Interviewer: The target is a gamma-glutamylcyclotransferase AIG2-like domain-containing protein from Candidatus Pelagibacteraceae: MIKALFVYGSLQPGAENEKYLKHIKGSWKEGYVLGNLVTEGWGSKIGFPVIRLNNKGDQIKGWLLESDELDRNWKMLDEFEGEEYKRSVTDIYLKDGSKQLAYIYELNE

The starting nanobody, numbered sequentially, is: QVQLQESGGGLVQAGGSLRLSCAASGSSLSRKMVGWYRQAPGKQREFVAISRGGHLKYAGSVKGRFTISRDNAKNTVYLQMNSLEPEDTAVYYCNVRILKKEYWGQGTQVTVSA

Backbone model:
């Protein structure tokens, strides 16, 4: 069971909506995911970052949250992100050179 | 089949408040991206506020004065407008994005007098 979430937008530590994750007990690590930020359409003028996962894409920096408490929060998080995003699993690359599977909210195509 | 109906516009003196409503039919607004735009005469339609689930964004000119909210049980999105200024005078449009398609209401006029 994957107990990790990678965030790359306003849910990050220090960002606008970090409060929605602050109550979840866990550890935070910086890392990146491979993909491309969508630069056109509904979010371009508004500043909502959304990724399209791509193993040959850019390194998109963000934060990995590891927590046993994520299981009881997925419904709230799915509702918070909305239908423009879908929750997927991908490799997250950490600063120490290791990689780890985590959930991520990517473009719902 | 999706229809959006704005209401709550009108004439108000500067410094006053209005609350706009946008009732949706034909689809649920739950988890949808919803927002408000406005257009003053002779100008391009401009972004005012948007809600994507729990994520909120505001245009700089209205931040701190306007609040977007929604009531999914009533299938309605709101725009609370406080400390109104004459520059806020415009037709206000509700917008929702459903399954990659955008839907717009017909607009409601807001007029702020000095």

How does it sit?

Designer: Structures and outcomes here are computed predictions, with no laboratory measurement. The binder's CDR2 lies against the target's Trp42, Ile46, Phe48 and Phe80, while CDR1 and CDR3 bring positive side chains to an acidic stretch from Glu79 to Glu84.

Interviewer: The first trial is G54M+L56F+E102D. Gly54 hydrogen-bonds backbone to backbone with target Phe80, Leu56 grazes target Glu16, and Glu102 has no steady partner. Is predicted binding better, worse or the same?

Designer: Far worse. No reliable pose emerges, so the cause is unclear.

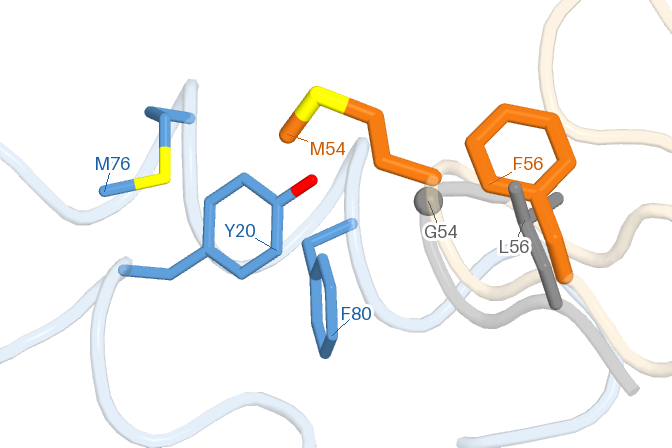
G54M and L56F near target Tyr20 and Phe80, with old side chains gray, new ones orange and target residues blue. In every panel, a dashed line is a polar contact in that particular model; the discussion ignores those that don't recur across predictions.

Interviewer: In R52H+G54R+K57Q, Arg52 and Lys57 start with salt bridges to target Glu81 and Glu16. Would it be predicted to bind less well than the running best?

Designer: Yes, less well, with uncertain placement. Losing both charge pairs may contribute.

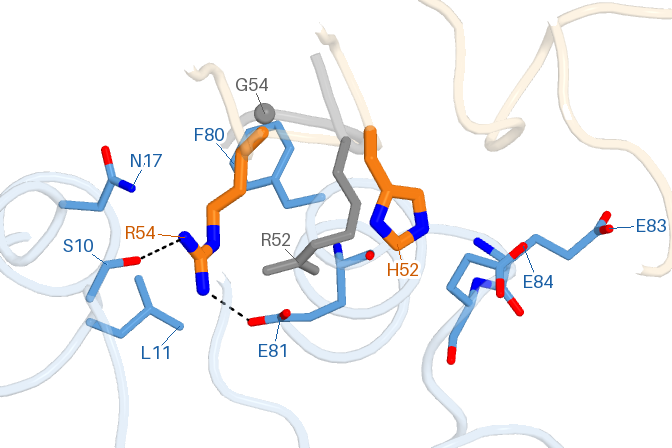
R52H and G54R near target Phe80 and Glu81.

Interviewer: Ile50 rests on target Ile46 and Phe48, and Gly53 brushes target Glu79 and Phe80. What would you anticipate from I50E+G53Y+G54F?

Designer: A large predicted decline, without a settled pose. A charge on that hydrophobic patch could be costly, as could two added rings.

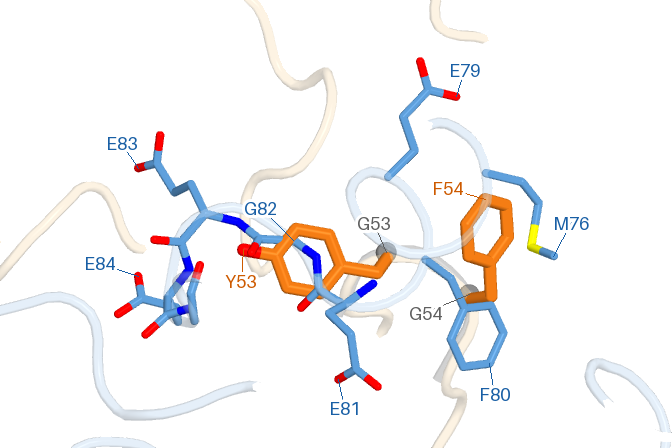
G53Y and G54F overlaid on the earlier pose, near target Glu79 and Phe80.

Interviewer: Arg97 forms a salt bridge with target Glu84. Would G54F+R97W change predicted binding?

Designer: Yes, it is much weaker, with no dependable pose. Tryptophan cannot replace that charge, though Phe54 may share the blame.

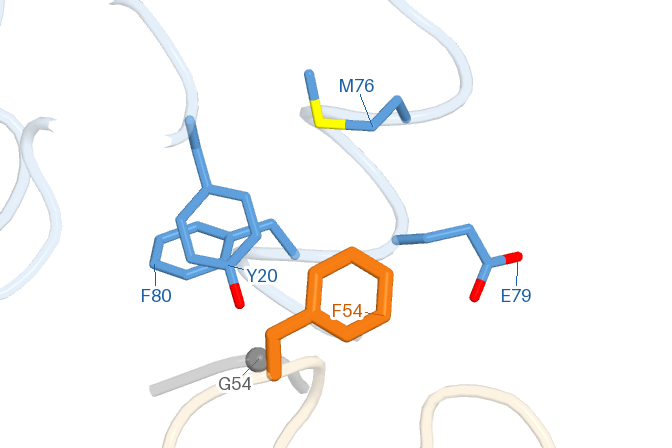
G54F near target Tyr20 and Phe80.

Interviewer: Lys32 and Lys100 pair with target Glu83 and Glu84. Is K32H+G54N+K100H predicted to be better, worse or the same?

Designer: Far worse, and it finds no clear position. Histidine is mostly neutral, so both salt bridges probably suffer.

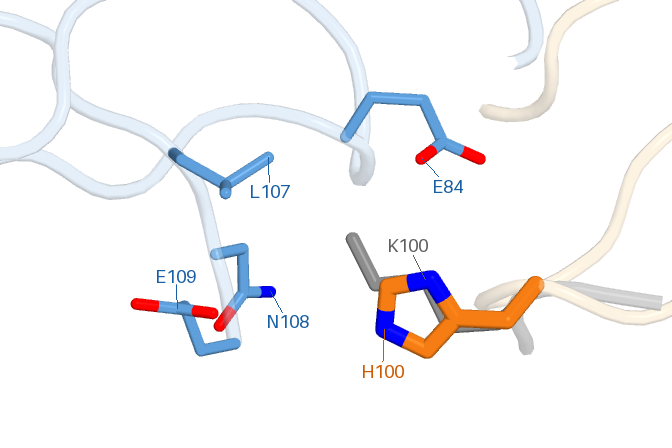
K100H overlaid on the earlier pose, near target Glu84 and Asn108.

Interviewer: G54V+I98V changes Gly54 again, plus Ile98, which just reaches target Glu83. Would you expect it to bind less well?

Designer: No, about as well. Val54 keeps the backbone bond to target Phe80, packs against Tyr20 and Phe80, and adds a backbone bond to Asn17, while the binder's Lys57 loses its salt bridge. So glycine is not essential, but the start remains the running best.

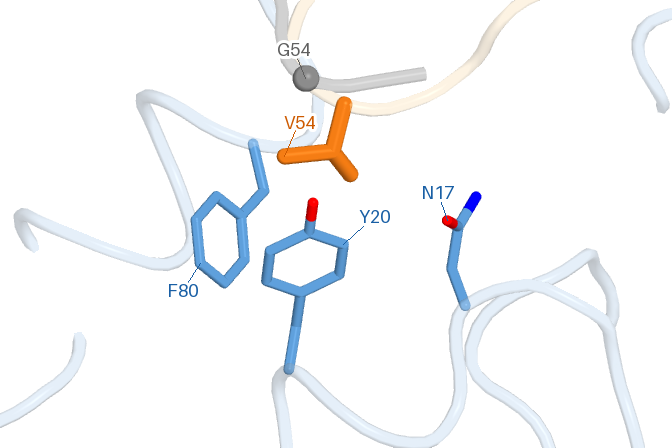
G54V with target Asn17, Tyr20 and Phe80.

Interviewer: R97G+E102R changes the partner of target Glu84 and the uninvolved Glu102. What do you anticipate?

Designer: A steep predicted decline, with no trustworthy pose. Arginine at 102 apparently cannot substitute for the one at 97.

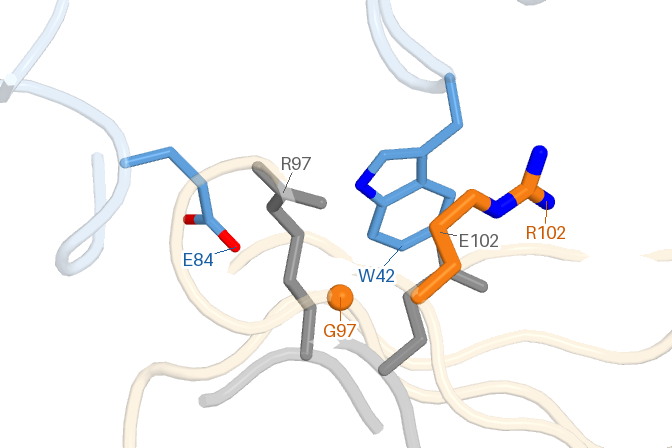
R97G and E102R with target Trp42 and Glu84.

Interviewer: Arg31 hydrogen-bonds to the target's backbone at Gly82 and Glu83, and Arg52 to Glu81 and Tyr85. Would R31K+R52K+K57F bind differently in the prediction?

Designer: Yes, far more weakly, and its placement is unresolved. Lysine may not reproduce arginine's spread of hydrogen bonds, and Phe57 cannot form a salt bridge.

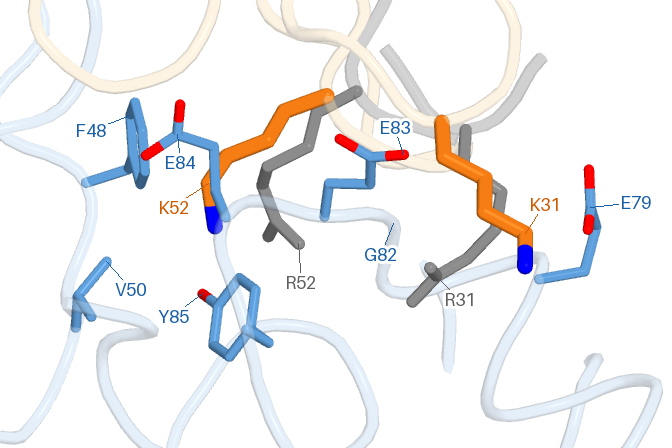
R52K and R31K near target Gly82, Glu83 and Tyr85.

Interviewer: K32W+I50T+L56H alters residues touching target Glu83, Ile46 and Glu16, respectively. Is the prediction better, worse or the same?

Designer: Far worse, with no convincing pose. Losing both a charge pair and hydrophobic surface is a plausible cause.

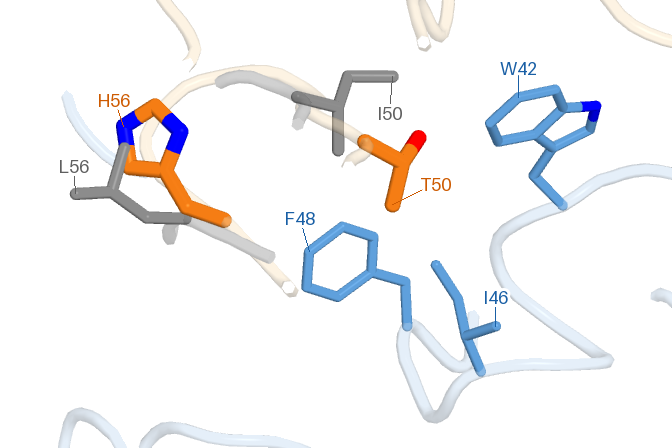
I50T and L56H near target Ile46 and Phe48.

Interviewer: Like Arg31, Leu99 bonds through its backbone to target Glu83. Would R31P+G53R+L99R be expected to bind less well?

Designer: Yes, much less well, and no firm pose appears. Proline lacks both arginine's side-chain donors and a backbone NH, which could matter at 31.

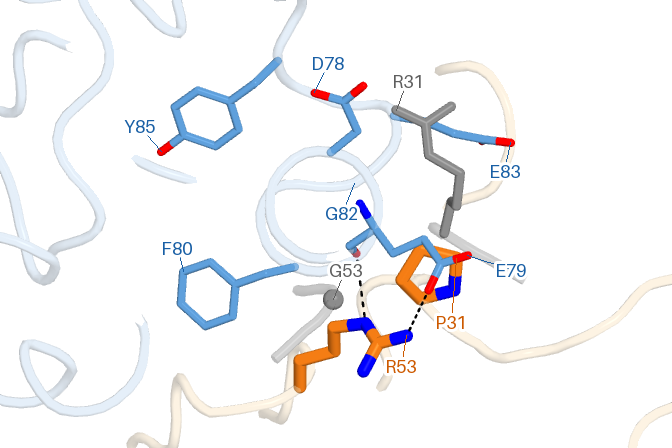
R31P and G53R near target Glu79, Gly82 and Glu83.

Interviewer: Ser30 has no steady contact, Arg52 packs against target Trp42, Phe48 and Tyr85, and His55 hydrogen-bonds to target Ser10 and Glu81. What would you anticipate from S30R+R52P+H55R?

Designer: A large predicted improvement, making it the running best. Arg30 gains a salt bridge to target Glu79. Pro52 still rests on target Trp42 and Phe48, while Arg55 takes over the Glu81 salt bridge, keeps the Ser10 bond and lies against Phe48, Phe80 and Tyr85. Arginine may fit that site better from 55, with proline steadying the loop, but no edit is isolated.

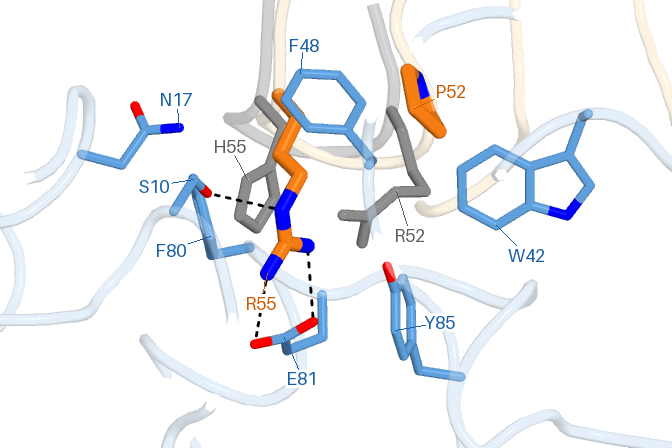
H55R and R52P with target Trp42, Phe48 and Glu81.

Interviewer: On that design, Lys32 still pairs with target Glu83, Gly53 skims target residues 79 to 82, and Leu56 grazes target Glu16 and Phe48. Would K32Y+G53L+L56F change predicted binding?

Designer: Yes, it is far weaker, with no reliable pose. The lost charge or crowding at 53 could explain it.

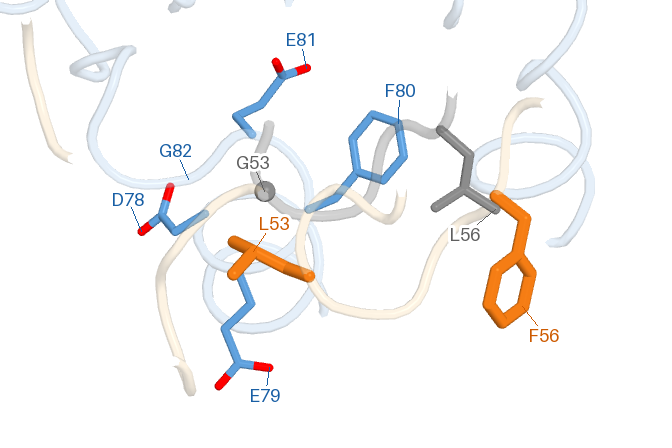
G53L and L56F near target Glu79 and Phe80.

Interviewer: Gly35 has no steady contact, Lys57 lies on target Ile46 and Phe48, and Leu99 has its backbone bond. Is G35N+K57Q+L99K predicted to be better, worse or the same?

Designer: Better, so it carries forward. Gln57 packs against target Ile46 and hydrogen-bonds to its backbone, while Asn35 and Lys99 have no steady partners. With the Glu16 salt bridge already gone, a neutral amide may suit 57, though the credit is shared.

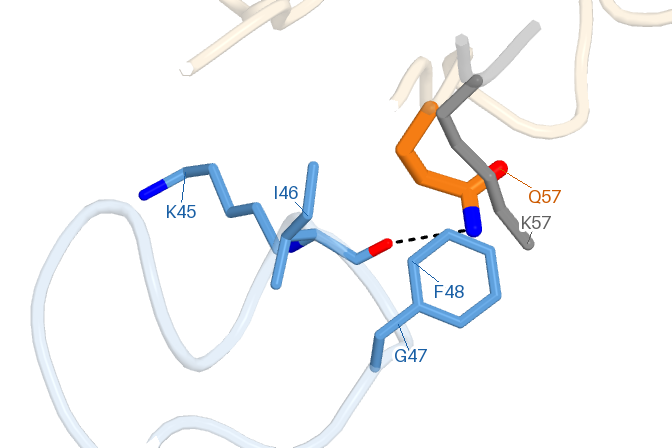
K57Q with target Ile46 and Phe48.

Interviewer: Met33 contacts target Trp42 and Glu84, Asn35 nothing steadily, and Arg55 pairs with target Glu81. Would M33R+N35G+R55H be expected to bind less well?

Designer: Yes, far less well. Arg33 keeps the same neighbors, but His55 only hydrogen-bonds to target Glu81 and misses Ser10 and Phase48's ring, suggesting that arginine's reach and charge matter.

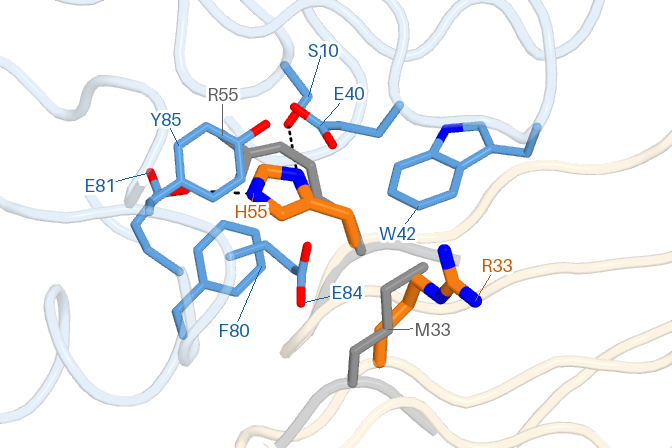
R55H and M33R with target Trp42, Glu81 and Glu84.

Interviewer: Pro52 now touches target Trp42, Ile46 and Glu84. What do you anticipate from P52R+R55H, which restores two starting residues?

Designer: A large predicted decline, without a settled pose. That supports Pro52 and Arg55 as a pair, without separating them.

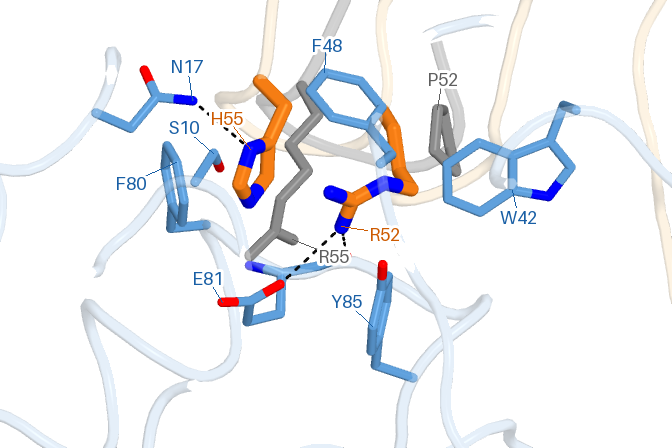
R55H and P52R near target Trp42, Phe48 and Glu81.

Interviewer: Lys32 pairs with target Glu83, Ile50 meets target Lys45 and Ile46, and Gln57 bonds to the latter. Would K32A+I50Y+Q57W change predicted binding?

Designer: Yes, it is much weaker. Both new rings rest on target Ile46, but Ala32 hardly reaches Glu83 and Trp57 lacks the backbone bond. Bulk seemingly cannot replace those polar contacts.

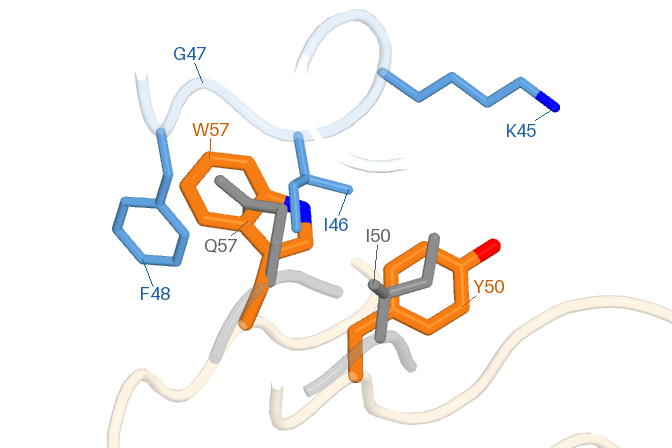
Q57W and I50Y with target Ile46 and Phe48.

Interviewer: Gly53 lightly touches target residues 80 to 82, and Leu56 target Ile46 and Phe48. Is G53S+L56F predicted to be better, worse or the same?

Designer: Better, and it becomes the running best. Ser53 hydrogen-bonds to the backbone of target Glu79, while Phe56 stays peripheral. A small donor at 53 is the likelier, though untested, explanation.

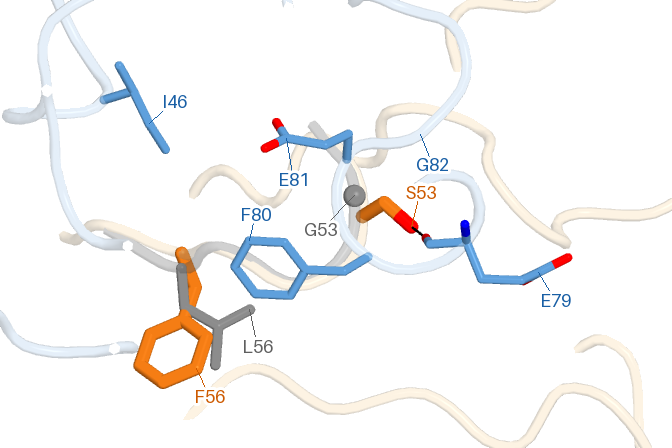
G53S and L56F with target Ile46 and Glu79.

Interviewer: Arg30 and Ser53 both hold target Glu79, and Arg55 bonds to target Ser10, Glu81 and Tyr85. Would R30N+S53G+R55V be expected to bind less well?

Designer: Yes, far less well, with no dependable pose. The replacements cannot make those salt bridges or serine's side-chain bond, which probably explains it.

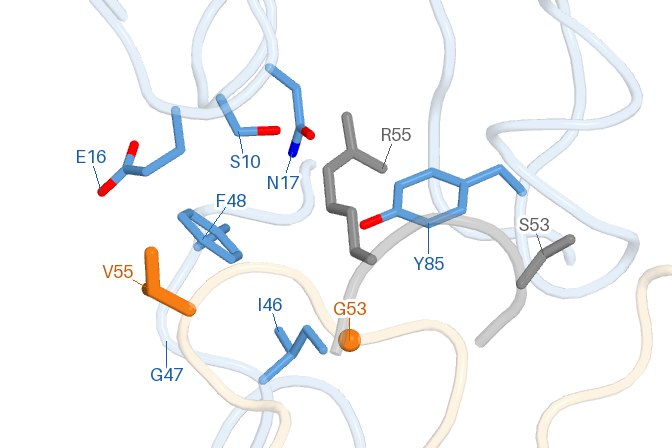
R55V and S53G overlaid on the earlier pose, near target Ser10, Phe48 and Tyr85.

Interviewer: R55Q+Q57Y changes that same arginine and the glutamine bonded to target Ile46. What would you anticipate?

Designer: A large predicted decline. Gln55 retains target Phe80 and a hydrogen bond to Glu81, but loses the charge pairing and the Ser10 and Tyr85 bonds. Tyr57 touches target Ile46 without bonding. Both losses plausibly count.

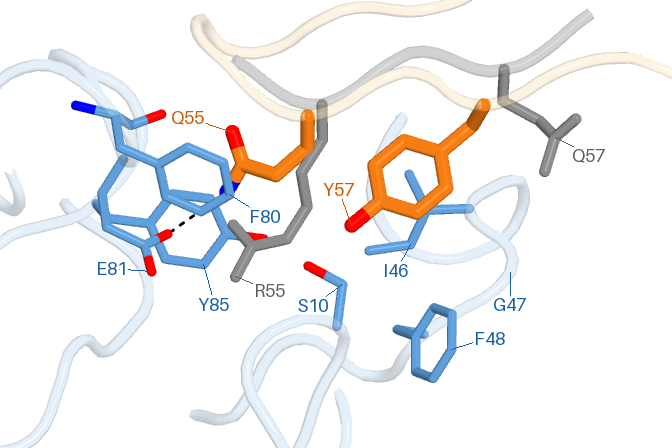
R55Q and Q57Y with target Ile46, Phe80 and Glu81.

Interviewer: Which design is best overall?

Designer: The one carrying S30R+G35N+R52P+G53S+H55R+L56F+K57Q+L99K, with a confidently modelled interface and far better predicted binding than the start: QVQLQESGGGLVQAGGSLRLSCAASGSSLRRKMVNWYRQAPGKQREFVAISPSGRFQYAGSVKGRFTISRDNAKNTVYLQMNSLEPEDTAVYYCNVRIKKKEYWGQGTQVTVSA

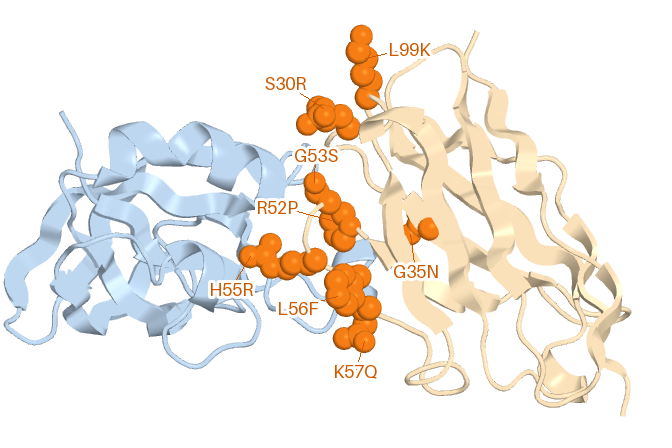
The final complex, with the target pale blue, the binder pale orange and changed side chains as orange spheres.

Interviewer: What does this target want from a binder?

Designer: The predictions favor positive side chains along its acidic stretch: binder Arg30 for Glu79, Arg55 for Glu81, Lys32 for Glu83, and Arg97 and Lys100 for Glu84. They favor compact hydrophobic residues, the binder's Met33, Ile50 and Pro52, around target Trp42 and Ile46. Binder Arg31, Ser53, Gly54 and Gln57 supply hydrogen bonds to the target's backbone, with valine also tolerated at 54 in the starting design.

They disfavor removing those positive charges, shortening Arg55, or putting bulky residues at 53 or aromatic ones at 57. Since every trial combines edits, these preferences for individual positions remain inferences.